# Reading a Nanobody Interface, One Mutation at a Time: a Transposase from Actinomycetes

The target is a transposase from Actinomycetes, and the sequence shown may be only one domain of it. The binder is a nanobody, and its residues are numbered sequentially along the chain.

Target sequence: MGRQSYSAEFRRKVLDLLAWGRSVAAVAHDLDLSDQSICNWRRQDRIDRGEAPGLSSAENHSRRRGR

Starting binder sequence: QVQLQESGGGLVQAGGSLRLSCAASGNPISLYNVGWYRQAPGKEREFVAGIVDELTTYADSVKGRFTISRDNAKNTVYLQMNSLKPEDTAVYYCAARRSGEPLPYWGQGTQVTVSS

Predicted structure:
């Protein structure tokens, strides 16, 4: 899976390129990444910043056994 | 709290080259992602090039002709502009932004004029 091959630091850098006003398609093309990966990373980032519903990256990593 | 000062603008004939500099003070430029924008008379400011560590991105209109680079030892980011065209005429601004932050710090701009 491509998403486990990319560090959190790399994903942050890619999202920072979007902040310059670049499209997902343009950044995906320039870096030879899939549009879907970048969209997934952007969605997770919004969740992690409290801007969208869902499990944070920390919650996904630490979520384990039942109660 | 970083201050940015652009330089290197001027008048050049079509086909020529210029190198713009964006010198930082107050904080190391290495703490920031840096981008170049430009604004022609009567137009909105538009993205030109950006650099995030080793990753770069360019507007389609300048790809292959312009190169953004960073020299942390000189606390400066450059925009090398080759094969200049009259439509590249604009005031060029550098902007510095911390990772994940929405608001950049802006320089004052440097005029680039390309005559035919």

Every structure here is a computed model, and whether each mutation helps or hurts binding is likewise a computational prediction that no measurement has confirmed.

## V52S

Were the binder to carry V52S, in CDR2, how would it fare against the target relative to the starting design?

Result: It is likely better than the starting design, by a plain margin, so S52 enters the working design.

In the starting model, the binder's V52 packs against the target's K13, D16 and L17, and as a hydrocarbon side chain it can do no more than pack. S52 still touches K13 and L17, and its side chain adds a hydrogen bond to the backbone of K13. The likely reason for the gain is that a small polar group can use a backbone partner that valine cannot. There are costs nearby: the binder's G100 loses its backbone hydrogen bond to the target's D16, and N33 trades its packing on W20 for packing on D16.

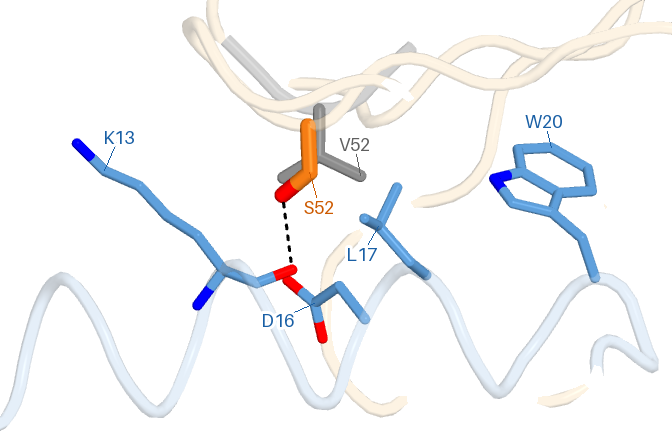
Close-up of V52S with the target's K13, D16, L17 and W20; the old side chain is gray, the new one orange and the target's residues blue. Dashes in these pictures mark polar contacts in a single prediction; the text goes by what most predictions agree on, which may be fewer bonds.

## T57K

Tell me what T57K, also in CDR2, does to affinity for the target.

Result: It lowers it, by a large predicted margin, and T57 stays.

In the working design, the binder's T57 packs on the target's L17, R22 and D30 and hydrogen-bonds to both R22 and D30. For K57 the model gives no placement worth trusting, so its new contacts cannot be read. A plausible reason is charge and size: lysine is longer than threonine and brings a positive charge close to the positive R22, even though D30 might welcome it.

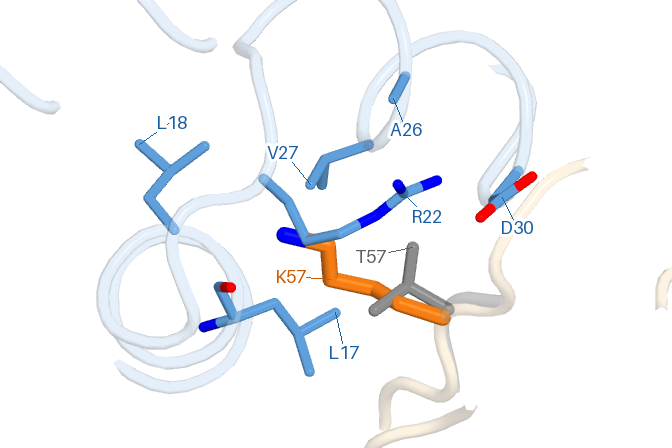
Close-up of T57K, laid onto the earlier design's pose, with the target's L17, L18, R22, A26, V27 and D30.

## D53N and T57I

Where does the D53N and T57I variant land relative to the working design? Both mutations are in CDR2, and the candidate carries them together.

Result: It lands below it, far below in the prediction, and neither mutation is kept.

Before the change, the binder's D53 forms a salt bridge with the target's K13 and packs on it, though it also sits near the like-charged E9. T57 holds its hydrogen bonds to R22 and D30. The model is unsure how this double variant sits, so the reasoning has to rest on what was there before. Asparagine has no charge for a salt bridge, and isoleucine has no polar group for hydrogen bonding. Either loss could contribute, and this candidate cannot say which matters more.

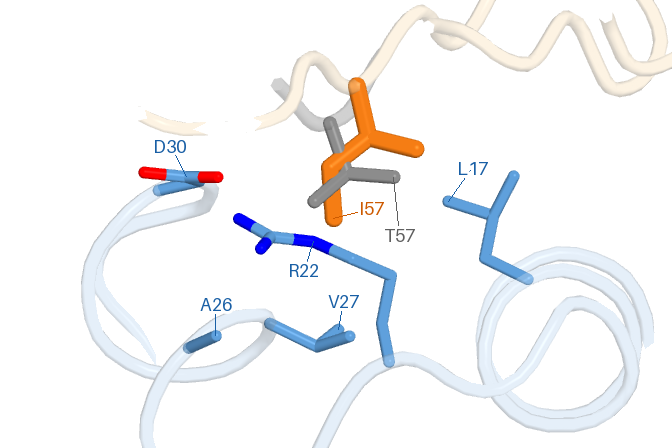
Close-up of T57I with the target's L17, R22, A26, V27 and D30.

## V34F and T56K

Were the binder to carry V34F in CDR1 and T56K in CDR2, how would it fare against the target relative to the working design?

Result: It is likely better, again by a plain margin, and both mutations are carried forward.

Here the contacts offer little help. The binder's residue 34 is only marginally in touch with the target's W20, whether it is valine or phenylalanine. Residue 56 lies at the fringe of L17, D30 and L31, as threonine and as lysine alike. The one recorded gain is elsewhere: the binder's G100 regains its backbone hydrogen bond to the target's D16. That does not clearly account for the improvement, and since the two mutations arrive together, neither can be given the credit.

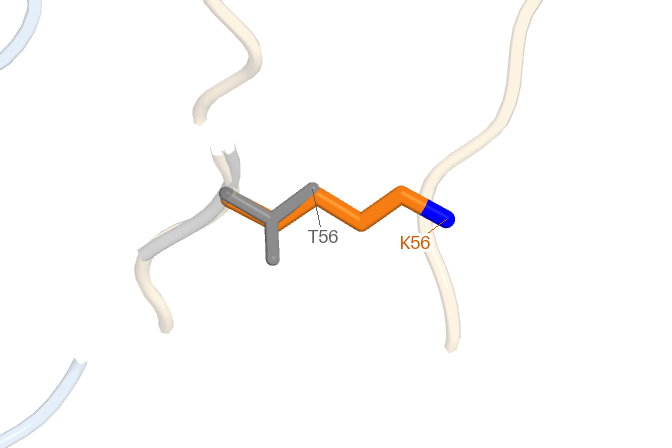
Close-up of T56K, with no target residue close enough to be drawn.

## D53E

Tell me what D53E does to affinity for the target.

Result: It leaves it about unchanged, according to the prediction, and the working design keeps D53.

The mutation preserves the negative charge and lengthens the side chain. E53 still packs on the target's K13, but the salt bridge that D53 makes there no longer appears in the model. The closeness to the target's like-charged E9 disappears as well. One possible reading is that a lost attraction and a relieved repulsion roughly cancel.

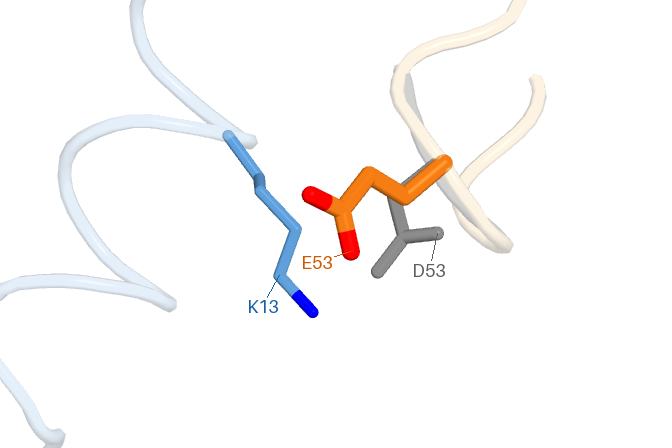
Close-up of D53E with the target's K13.

## S52G and E54A

Where does the S52G and E54A variant land relative to the working design? Both positions are in CDR2.

Result: It lands below it, with a large predicted loss, and S52 and E54 remain.

The binder's S52 supplies the side-chain hydrogen bond to the backbone of K13 and packs on K13 and L17, while E54 forms a salt bridge with the same lysine. Glycine has no side chain to offer, and alanine carries no charge, so both mutations remove the means of holding the target's K13. That is a reasonable inference, not an observation, because the variant's own pose is not reliably modelled. Nor can the loss be divided between the two positions.

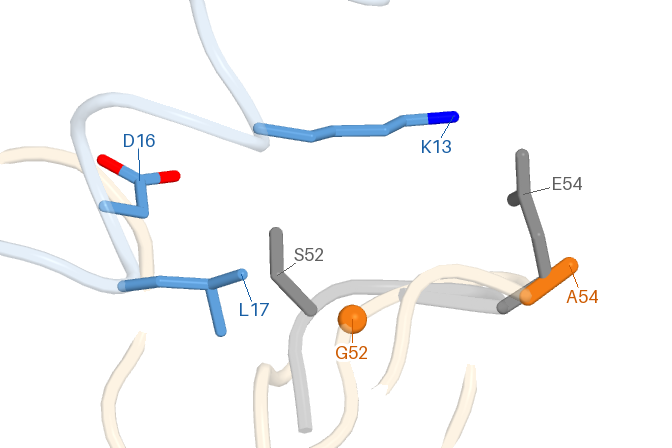
Close-up of S52G and E54A with the target's K13, D16 and L17.

## L55G

Were the binder to carry L55G, in CDR2, how would it fare against the target relative to the working design?

Result: It is likely far worse, and L55 is retained.

The binder's L55 packs against the target's F10, K13, V14 and L31, a largely hydrophobic surface. Glycine removes that whole side chain. The modelled variant has no dependable pose, but the probable cause is simple: nothing is left to cover the greasy patch.

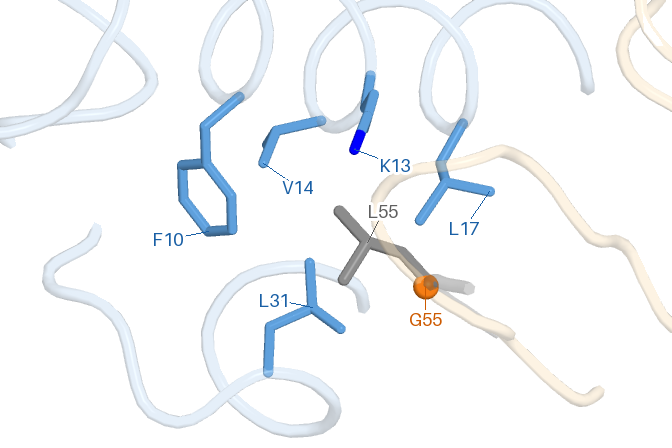
Close-up of L55G, laid onto the earlier design's pose, with the target's F10, K13, V14, L17 and L31.

## L55S

Tell me what L55S does to affinity for the target. This time the position keeps a side chain, but a small, polar one.

Result: It lowers it, once more by a large predicted margin, and the working design is unchanged.

The same contacts with the target's F10, K13, V14 and L31 are at stake, and again the variant's placement is too uncertain to interpret. Serine is smaller than leucine and polar, so it is expected to fill the space poorly and to suit hydrophobic neighbors badly. Compare position 52, where serine is predicted to help: there a backbone partner is within reach.

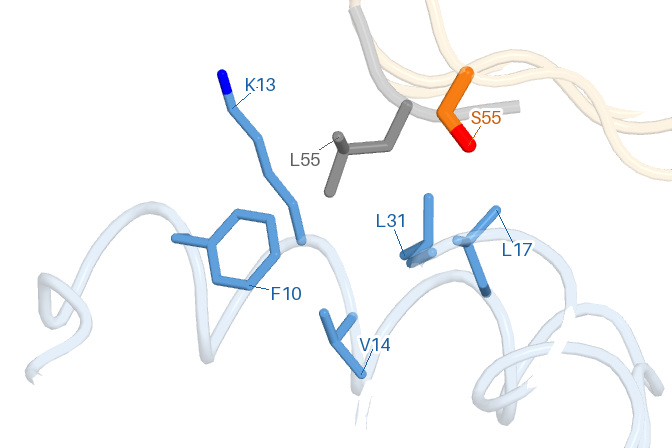
Close-up of L55S with the target's F10, K13, V14, L17 and L31.

## K56H and T57E

Where does the K56H and T57E variant land relative to the working design? The two mutations sit side by side in CDR2.

Result: It lands far below it in the prediction, and K56 and T57 both stay.

The binder's K56 has only marginal contact with the target, whereas T57 is hydrogen-bonded to R22 and D30 and packs on L17 as well. The model yields no trustworthy arrangement for the pair. A likely contributor is the glutamate, which would put a negative charge near the target's negative D30, although R22 could partly compensate. Histidine's share remains unknown because it was not tried alone.

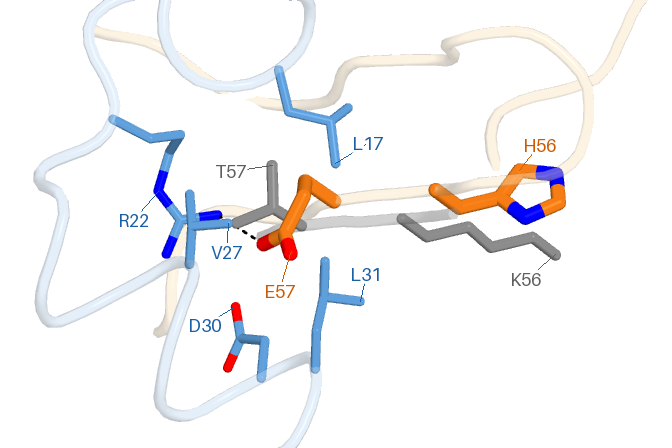
Close-up of T57E and K56H with the target's L17, R22, V27, D30 and L31.

## G35A

Were the binder to carry G35A, in CDR1, how would it fare against the target relative to the working design?

Result: It is likely better, by a plain margin, and A35 joins the working design.

The binder's G35 has scarcely any contact with the target's W20. A35 packs on it. The added methyl group is small, but it gives the large aromatic side chain something to rest against, which probably helps. The binder's N33 shifts too, giving up its hydrogen bond to and packing on the target's D16 and forming a hydrogen bond to W20 instead.

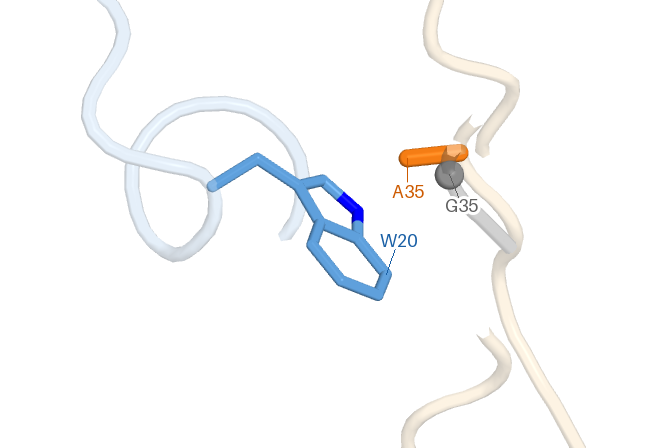
Close-up of G35A with the target's W20.

## F34W

Tell me what F34W, in CDR1, does to affinity for the target.

Result: It leaves it about the same, as far as the prediction can tell, and F34 is kept.

Phenylalanine and tryptophan are both large and aromatic, and either one makes only slight contact with the target's W20. The binder's N33 gains packing on D16, with no evident benefit. Since this side chain hardly meets the target, it is unsurprising that enlarging it changes little.

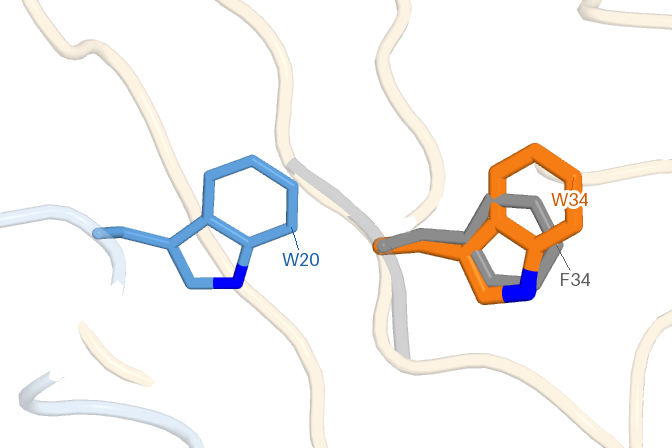
Close-up of F34W with the target's W20.

## R97L

Where does the R97L variant land relative to the working design? This position is in CDR3.

Result: It lands about on par in the prediction, so R97 stays in place.

The binder's R97 makes a side-chain hydrogen bond to the backbone of the target's A19 and packs on A19 and W20. L97 keeps only the packing on W20. Meanwhile, the binder's N33 moves its hydrogen bond from W20 back to D16 and packs there. That exchange may offset what the arginine gave up, but the contacts do not prove it.

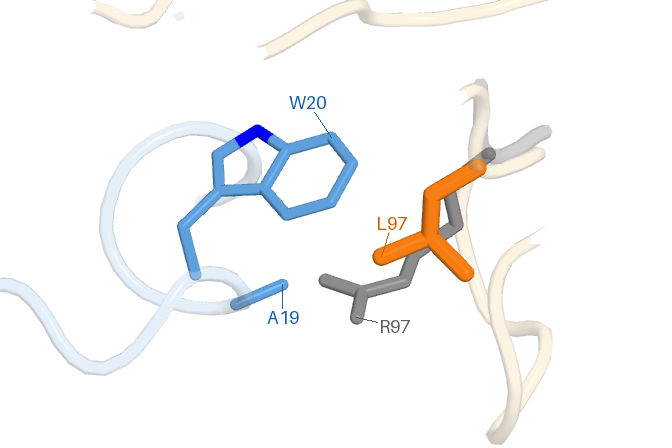
Close-up of R97L with the target's A19 and W20.

## R97F

Were the binder to carry R97F, how would it fare against the target relative to the working design?

Result: It is likely far worse, and R97 is retained.

Like leucine, F97 packs on the target's W20 and loses the hydrogen bond to A19, so that lost bond alone cannot explain the drop. What differs is the disturbance elsewhere: the binder's S52 loses its hydrogen bond to the backbone of K13 and its packing on L17, and the binder's D60 comes near the like-charged D30. A bulky, rigid ring may fit badly here and push other contacts out of place.

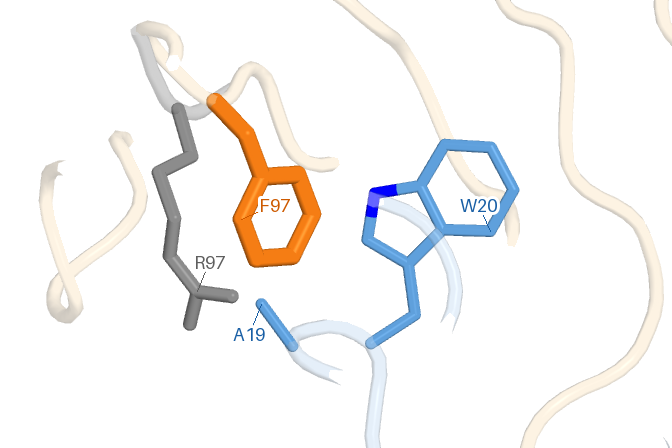
Close-up of R97F with the target's A19 and W20.

## L55G and A95N

Tell me what L55G in CDR2 and A95N in CDR3, made together, do to affinity for the target.

Result: They lower it, by a large predicted margin, and neither is adopted.

The binder's L55 covers the target's F10, K13, V14 and L31, while A95 packs on W20. No confident structure emerges for the double variant. L55G was already predicted to be far worse alone, before G35A was in place, and the loss of hydrophobic cover probably matters here too. Whether the polar asparagine adds harm cannot be told.

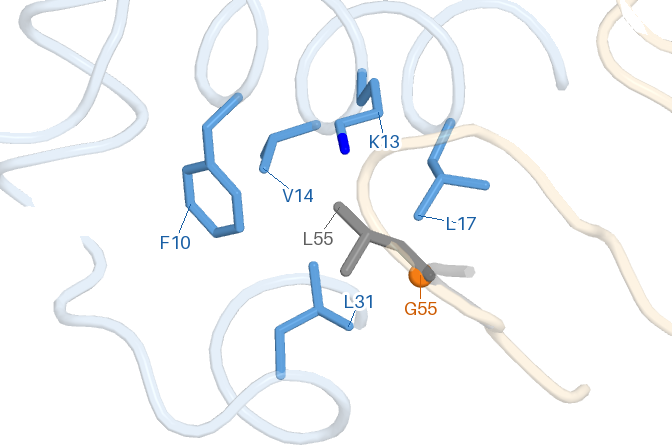
Close-up of L55G, laid onto the earlier design's pose, with the target's F10, K13, V14, L17 and L31.

## R97Y

Where does the R97Y variant land relative to the working design?

Result: It lands far below it in the prediction, and R97 remains.

Y97 packs on both the target's A19 and W20, as arginine does, but lacks the hydrogen bond to the backbone of A19. The binder's N33 again turns from W20 to D16. Leucine showed the same loss and the same turn at little predicted cost, so neither is a sufficient explanation. What tyrosine shares with phenylalanine is a bulky aromatic ring, which may be what this spot tolerates poorly.

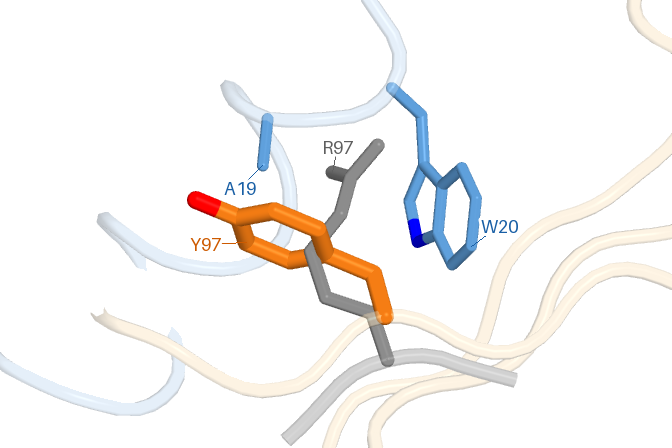
Close-up of R97Y with the target's A19 and W20.

## A59Y

Were the binder to carry A59Y, in CDR2, how would it fare against the target relative to the working design?

Result: It is likely about on par, and A59 is kept.

Residue 59 of the binder sits at the margin of the target's R22, and the much larger tyrosine gets no firmer hold on it. The binder's S99 picks up packing on the target's R12, without a visible gain in the prediction. Size alone seems to buy little at this edge.

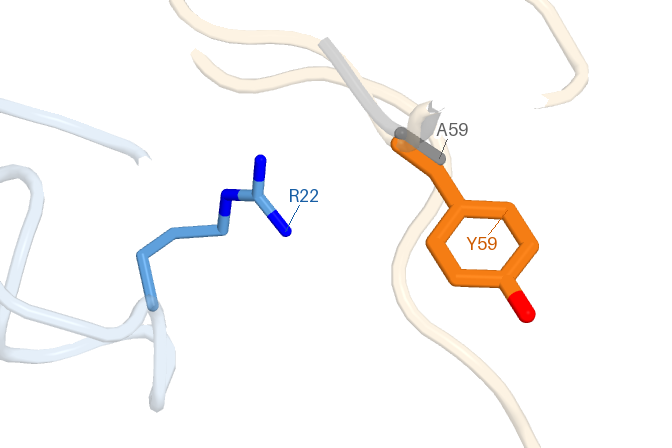
Close-up of A59Y with the target's R22.

## The best design, and what this target wants

The overall best is the candidate completed by G35A. It carries V52S, V34F, T56K and G35A, and it is predicted to bind far better than the starting design, with moderate confidence in its modelled interface.

Final binder sequence: QVQLQESGGGLVQAGGSLRLSCAASGNPISLYNFAWYRQAPGKEREFVAGISDELKTYADSVKGRFTISRDNAKNTVYLQMNSLKPEDTAVYYCAARRSGEPLPYWGQGTQVTVSS

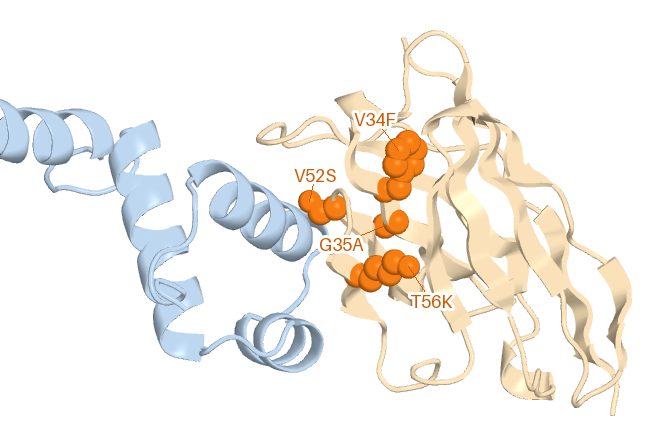
The whole final complex, with the target in pale blue, the binder in pale orange and the side chains that differ from the start as orange spheres.

What do the predictions favor in a binder for this target? First, a bulky hydrophobic side chain at position 55, to cover the target's F10, V14 and L31. Glycine and serine both fare far worse there.

Next, they favor a small polar residue at 52 that can bond to the backbone of K13, with acidic neighbors at 53 and 54 for that lysine's charge. Glutamate does about as well as aspartate at 53. The case for 54 is weaker, because its only mutation came with one at 52.

At 57, between the target's R22 and D30, threonine is the safest choice: lysine is predicted to be far worse alone, and isoleucine and glutamate fare just as badly in company. Around the target's W20, the small step from glycine to alanine at 35 is favored. At 97, arginine or leucine is acceptable, while phenylalanine and tyrosine are best avoided.

Positions 34, 56 and 59 lie at the margins. V34F and T56K help as a pair for reasons the contacts do not reveal, and more bulk at 34 or 59 brings no predicted gain. The broad lesson is to match each side chain to its neighbor: hydrophobic cover for the greasy patch, acidic groups for K13, and a compact hydrogen-bonding residue between R22 and D30.